Editing a minibinder against the alkyl hydroperoxide reductase AhpD

The target is AhpD from a Marinimicrobia bacterium: MTINELKNSIPGFAKDIKLNFSSLIINSDYDEELVYGCAYASSLALGDEKIINVFENECNTRFESEFIESVKSTVTIMTLNNVWYKYRDSMPHTEMKMAPQKMRVNVMANHAGLDKILFESISLCVSAINGCTFCVKAHSDLLLDNGETKEYIYNIGRIASVMAALSKIYSIQ

The starting binder is: GRFSEEDKEVYREMEKLLSESARKKLSATYDAYLNGDESATSSQLFELRIAMLSFKEERRKANQ

A model of the two together, with the target as the first chain:
């Protein structure tokens, strides 16, 4: 199934989501690695097998084989971070909210094999889906520091939002 | 740049409350990034940003 076929399968009760999917994914003006990387990463973070298969196949036709592994590495390491920092933020005392991670995150040193900006962008997208507020703030600040616009950052959040809505559609159908 | 004046103020205040080991680790990352040194990894920068944001939020809550 292609991404266009996925779009065309969106049911009538979700017309707004179909239109947003078309504009944010299919007809995006942003680079394909960003759009498809964030959409694929979103599908992995959501754990939706149907959507994962569609976007993995689309990424396989567009990008080098290493891209899939790199996105999987980004999603897994960022899910580890998202759980830890949400957990730490919930601690009852300020000292505990500063607790050291003490977990291996070595894949981040080389951006999981991605361009640095792409790694930060996908990490932002995953952090939004996993609901780690401080992670979203940190990745957004790092993107701004590296010269990306606020609109670039908002686009990533919109991709995450439409992907989550798409996954919800198939669970309630 | 790399840090706004507010970011620098937040870091200076946070540093006063860090354990010795945390201060050494985070200060090295802070100085590298502030000075444009590319030796700071994405992991180090992410940890630094999280720490500063967490401290800023705790300070905000204390002033309510």
């Amino acid at each position: 199934m292609t991404i266009n076929e996925l779009k065309n399968s969106i049911p009538g009760f979700a017309k707004d989501i179909k239109l947003n999917f078309s504009s944010l994914i299919i007809n995006s003006d942003y680079d394909e690695e960003l759009v498809y990387g964030c959409a694929y990463a979103s599908s992995l973070a959501l754990g939706d097998e149907k959507i994962i298969n569609v976007f993995e196949n689309e990424c396989n036709t567009r990008f080098e084989s290493e891209f899939i592994e790199s996105v999987k590495s980004t999603v897994t390491i960022m899910t580890l971070n998202n759980v830890w920092y949400k957990y730490r933020d919930s601690m009852p005392h300020t000292e505990m909210k500063m607790a050291p991670q003490k977990m291996r995150v070595n894949v981040m040193a080389n951006h999981a094999g991605l361009d640095k900006i792409l790694f930060e962008s996908i990490s932002l997208c995953v952090s939004a889906i996993n609901g780690c507020t401080f992670c979203v703030k940190a990745h957004s600040d790092l993107l701004l520091d590296n010269g990306e616009t606020k609109e670039y950052i908002y686009n990533i959040g919109r991709i995450a939002s439409v992907m989550a809505a798409l996954s919800k559609i198939y669970s309630i159908q | 740049g790399r840090f706004s004046e507010e970011d620098k103020e937040v870091y200076r205040e946070m540093e006063k409350l860090l354990s010795e080991s945390a201060r050494k680790k985070l200060s090295a990352t802070y100085d590298a990034y502030l000075n444009g040194d590319e030796s700071a990894t994405s992991s180090q920068l992410f940890e630094l940003r999280i720490a500063m944001l967490s401290f800023k939020e705790e300070r905000r809550k204390a002033n309510q």

All structures and effects here come from a predictive model, and none has been confirmed by experiment.

What does Y33F, in the binder's second helix, do?

Result: The mutant is about level with the start by the score, and the start remains the running best. Y33 hydrogen-bonds to target D145, while phenylalanine, lacking the hydroxyl, only grazes it. Binder L45 and I50 also lose contact with target L142 and C135, respectively. The hydrogen bond appears to be dispensable.

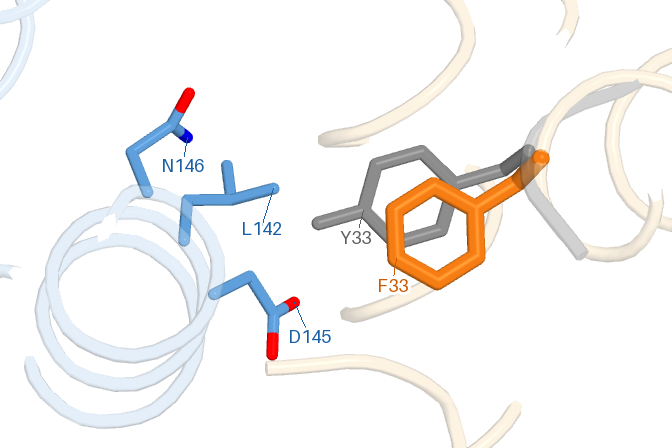
Y33F beside target L142, D145 and N146, with the old side chain gray, the new one orange and target residues blue, as in all the close-ups. Only one of the repeated predictions is pictured each time, with dashes for its possible hydrogen bonds; the text goes by what most predictions agree on, which may be fewer bonds.

How do E47M and E57I, both in the third helix, fare together?

Result: The pair is inferior by the score and is dropped. Beforehand, E47 only brushes target Y85, and E57 rests against target F134. With both acids made hydrophobic, the model cannot place the binder reliably, so there are no new contacts to explain the decline.

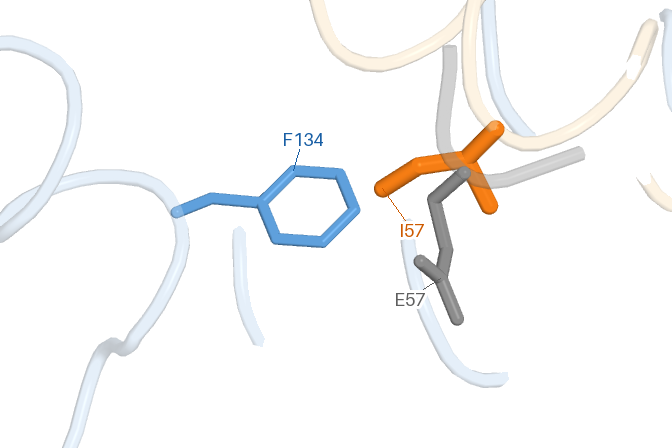
E57I with target F134.

What happens with L17V in the first helix and R49K in the third?

Result: By the model, this mutant is more likely to bind, and it becomes the running best. Neither leucine nor valine at 17 holds a steady contact with the target. Like the arginine, K49 lies along target A138, D141 and L142, and its positive charge suits this acidic patch. It keeps the salt bridge to target D145 but loses the one to D141. The contacts do not explain the gain, and neither edit can be credited alone.

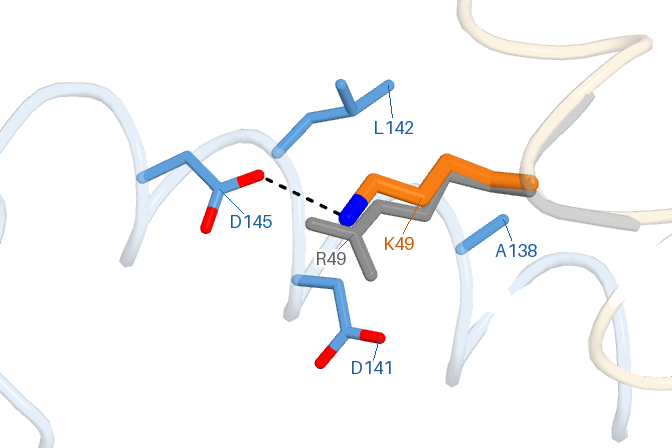
R49K among target A138, D141, L142 and D145.

What comes of M14F in the first helix, with A51M and E58N in the third?

Result: The score rates this mutant far inferior, and it is discarded. F14 meets target M98 as the methionine did, and M51 now presses on it too. E58 had a hydrogen bond to target T94 and a salt bridge to target K97, whereas the shorter, neutral asparagine makes only a hydrogen bond to K97. The lost charge pair may be responsible, as may crowding around target M98.

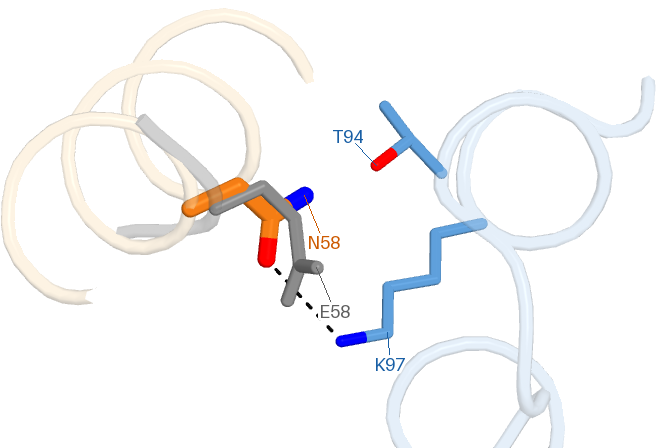
E58N near target T94 and K97.

How does the third helix take F46I, E47D and K49R?

Result: The model finds binding about as likely as before, so the running best stands. F46 nestles among target N81, Y85, M108, C135, A138 and H139, of which the smaller isoleucine reaches only A138 and H139. D47 adds a hydrogen bond to target Y85 and a salt bridge to target R88. R49 regains the bridge to target D141 but leaves L142. New polar contacts may be offsetting lost packing.

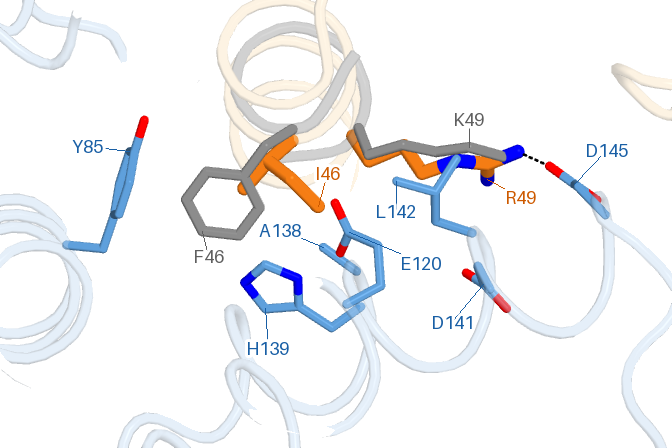
F46I and K49R with target residues including Y85, A138, H139, D141 and D145.

What about R2K, near the binder's N-terminus, combined with F46Y?

Result: This mutant is much less likely to bind, by the model, and is set aside. K2 gains a hydrogen bond to the backbone of target D145, and Y46 keeps the phenylalanine's neighbours. Elsewhere, binder L45 loses target L142 and binder E58 loses its hydrogen bond to target T94. The added hydroxyl may fit poorly in a pocket that accepts a plain ring, though its effect is not isolated.

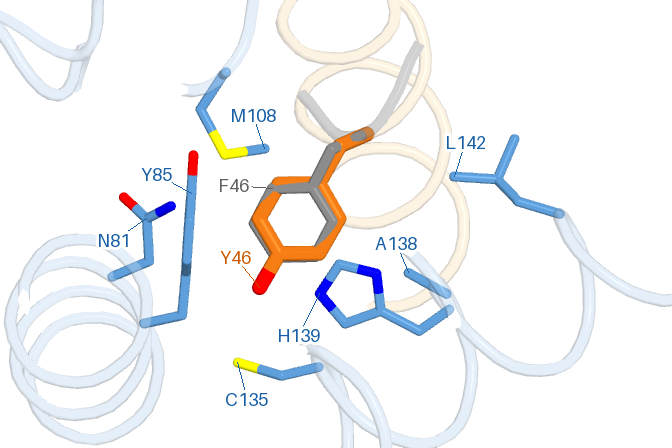
F46Y among target N81, Y85, M108, C135, A138 and H139.

Where do S43G, I50V and F55M, all in the third helix, take the design?

Result: The mutant is superior by the score, and all three edits join the running best. G43 largely gives up the serine's contact with target M108. V50 stays against the aromatic target residues Y85 and F134 but withdraws from C135 and A138. Flexible M55 reaches target M98, where phenylalanine had no steady contact, and binder V17 now meets target E95. Smaller side chains may let the helix seat better, or the new methionine contact may be what helps.

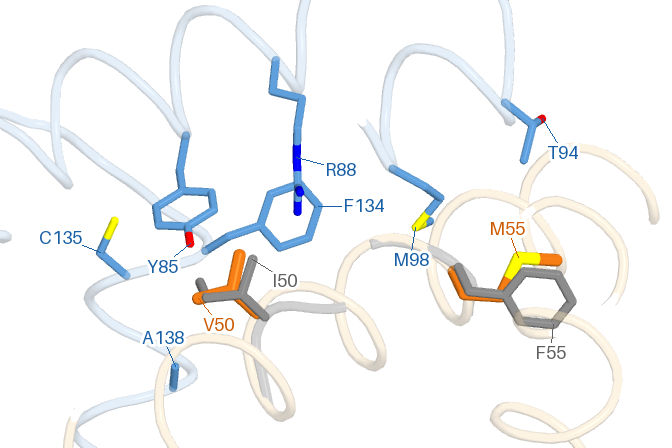
I50V and F55M with target residues including Y85, M98 and F134.

What follows from G43M and V50I?

Result: Binding becomes less likely, by the model, and neither edit is kept. M43 reaches target V105 and I50 recovers target C135 and A138, while binder T41 loses target A109. The added contacts bring no net benefit, which suggests that at least one of these positions prefers a small side chain.

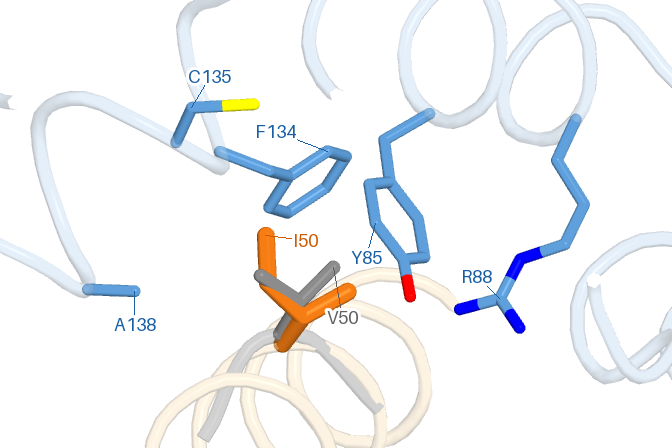
V50I beside target Y85, F134, C135 and A138.

How does the binder respond to L18V, in the loop after the first helix, with L53R and E57V in the third helix?

Result: By the score it is greatly inferior, so the running best is unchanged. V18 still touches target M98, and V57 still touches target F134. R53 gains a salt bridge to target D141 but loses the leucine's contact with A138. It also brings a positive charge beside target K137, which may be costly, although either valine could be to blame.

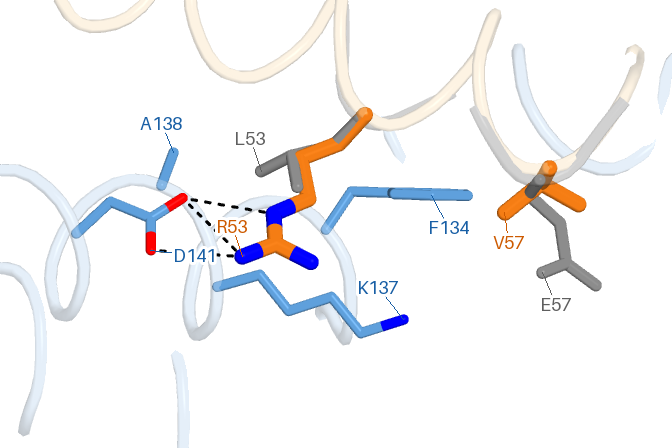
L53R and E57V near target F134, K137, A138 and D141.

What is the effect of F46P with E57D?

Result: The model makes this mutant far less likely to bind, and it is abandoned. No dependable bound structure emerges. Proline removes the ring that fills the pocket by target Y85 and H139, and it tends to disrupt helices, so it is a plausible cause. Shortening E57, which lies against target F134, may contribute too.

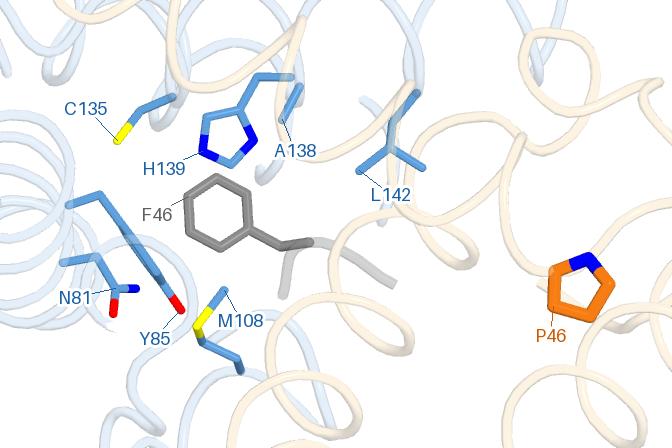
F46P, laid onto the earlier design's pose, among target residues including Y85, M108 and H139.

How do G1V, at the N-terminus, L18F and E58Q turn out?

Result: They are inferior by the score, by a wide margin, and are not carried forward. V1 loses the glycine's faint contact with target D145, and F18 stays on target M98. Q58 still lies against target T94 and K97, but without the hydrogen bond or salt bridge. Binder V50 also slips off target F134. As with asparagine, neutralizing position 58 accompanies a large drop, which hints that its charge matters without proving it.

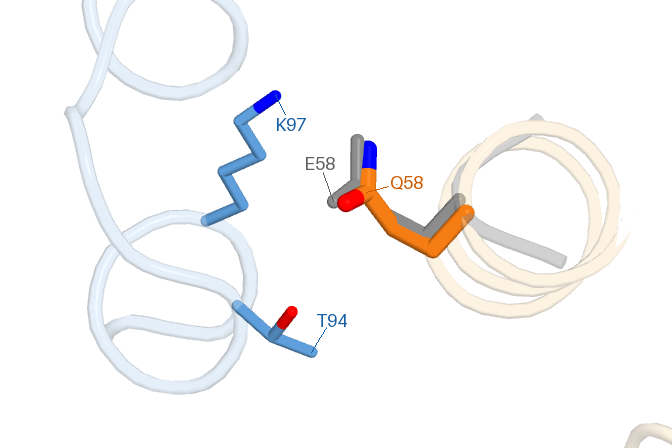
E58Q beside target T94 and K97.

What does L53F do by itself?

Result: The mutant is more likely to bind, by the model, and takes over as the running best. F53 keeps the leucine's contacts with target F134, K137 and A138 and extends to D141. Binder K49 also regains its salt bridge to target D141. The gain belongs to this one edit, probably because a broad, uncharged ring covers this stretch of target helix more fully.

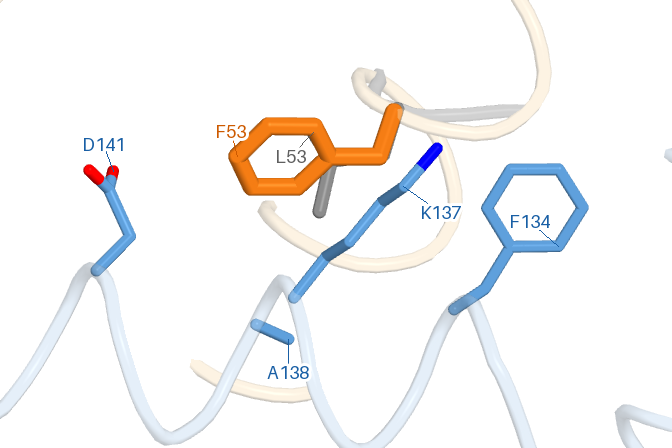
L53F against target F134, K137, A138 and D141.

What does A22Y, in the second helix, change?

Result: The score is essentially unmoved, and alanine stays. A22 only skims target P100, while tyrosine spreads over target M98, A99 and P100. Binder V17 also picks up target M98. Covering more of this edge of the site seems to add little.

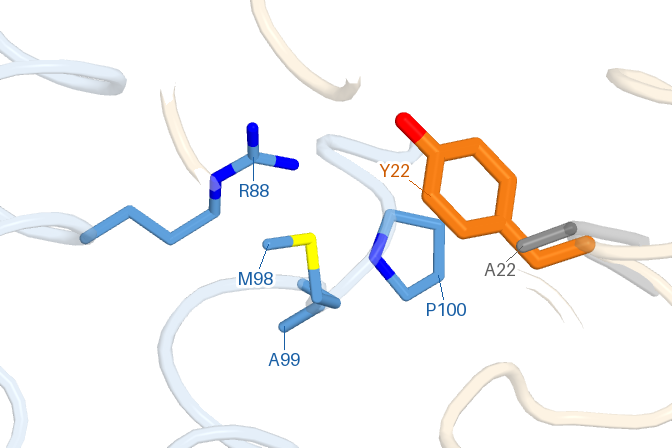
A22Y near target R88, M98, A99 and P100.

And what of A22P together with F46M?

Result: By the model, this mutant is about as likely to bind as the running best, which is retained. P22 sits against target P100. M46 keeps most of the phenylalanine's pocket, giving up target A138 and reaching target M78. A long, flexible hydrophobic side chain can apparently stand in for the ring, at least in this pairing.

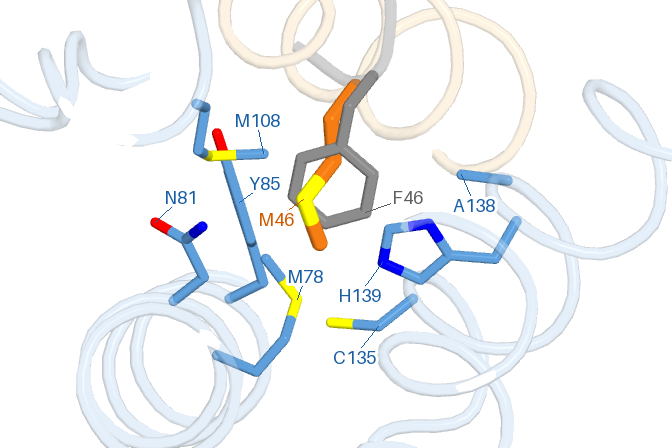
F46M among target M78, N81, Y85, M108, C135, A138 and H139.

What happens when M14V, S19F and A22I alter the first two helices and the loop between them?

Result: The mutant is far inferior by the score and is rejected. The binder shifts on the target, with V14 meeting target T94 instead of M98, and positions 19 and 22 losing their light touch on target P100. Binder S39 gains hydrogen bonds to target R104 and N106, but those from binder Y33 and S42 to target D145 and H111 disappear. The edits may together disturb how the binder seats.

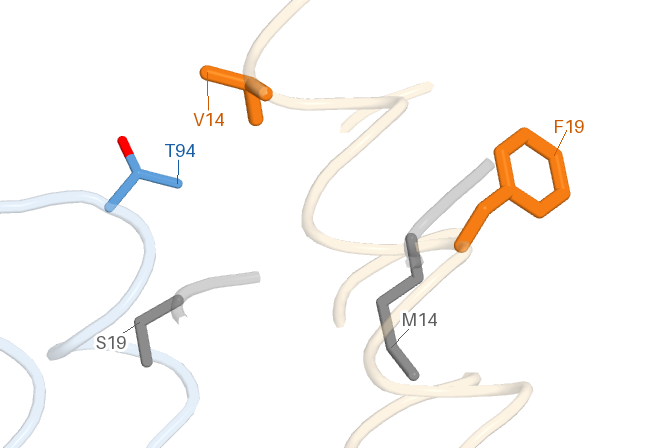
M14V and S19F with target T94, the old binder laid onto the new pose.

How does S54F, in the third helix, fare alone?

Result: It leaves the binder less likely to bind, by the model, so serine stays. S54 touches target F134, and phenylalanine additionally reaches target Y85, R88 and D89, while binder E58 no longer rests against target T94. A bulky nonpolar ring may crowd this spot or shield the charged target residues from water.

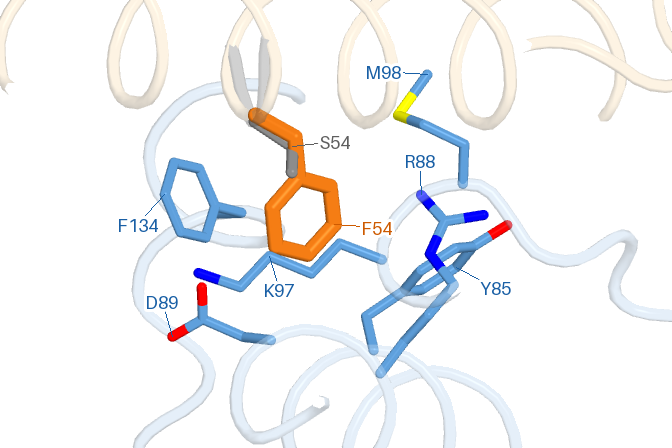
S54F among target residues including Y85, R88, D89 and F134.

What do K49R, S54A and M55Y do in combination?

Result: The score finds the combination much inferior, and the running best holds. R49 makes the same contacts as lysine, and A54 still touches target F134. Y55 keeps target M98 and adds T94, while binder V17 loses target E95 and binder E58 moves close to the like-charged target D89. The contacts give no clear cause, though a rigid ring at 55 may fit less well than methionine.

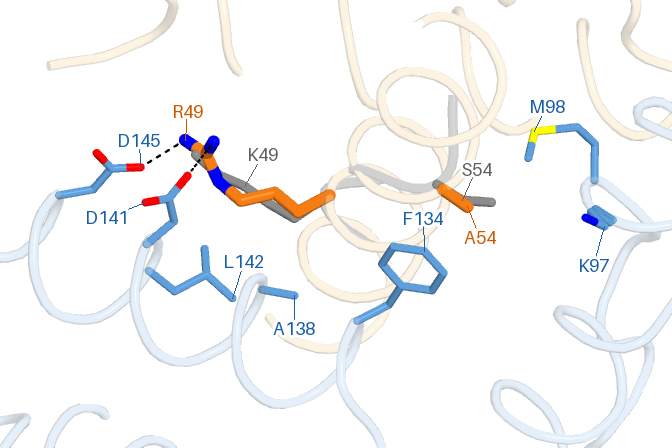
K49R and S54A with target residues including F134, A138, D141, L142 and D145.

The best design overall carries L17V, S43G, R49K, I50V, L53F and F55M. It is far superior to the start by the score, and its interface is confidently predicted.

Its sequence is: GRFSEEDKEVYREMEKVLSESARKKLSATYDAYLNGDESATSGQLFELKVAMFSMKEERRKANQ

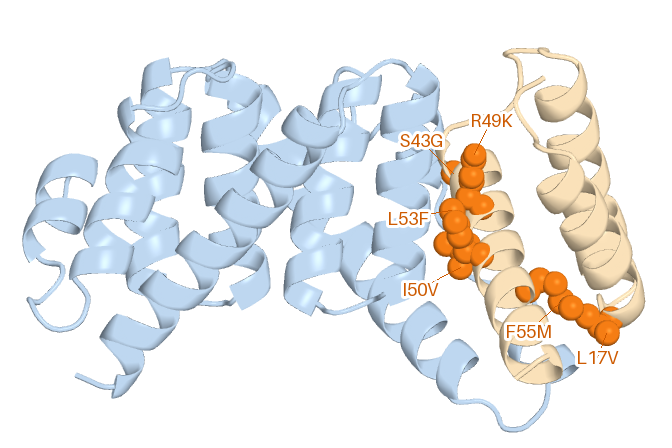
The whole final complex, with the target pale blue, the binder pale orange and the side chains that differ from the start as orange spheres.

The predictions favor an interface carried by the binder's third helix. Position 46 suits phenylalanine, or possibly methionine, in the pocket around target Y85, M108 and H139. Position 53 prefers phenylalanine to leucine against target F134 and A138, the only gain traced to a single edit. Small side chains seem to suit 43, 50 and 54. The favored charges are a lysine at 49, facing target D141 and D145, and a glutamate at 58, facing target K97. Hydrophobic M14, L18 and M55 gather around target M98, while positions 22 and 33 tolerate the changes tried.

The predictions argue against a bulky ring at 54. Less certainly, since these edits came with others, they discourage proline or tyrosine at 46, arginine at 53, tyrosine at 55, a neutral residue at 58, and replacing M14, L18 or E57. Extra contacts alone do not reliably improve predicted binding to this target.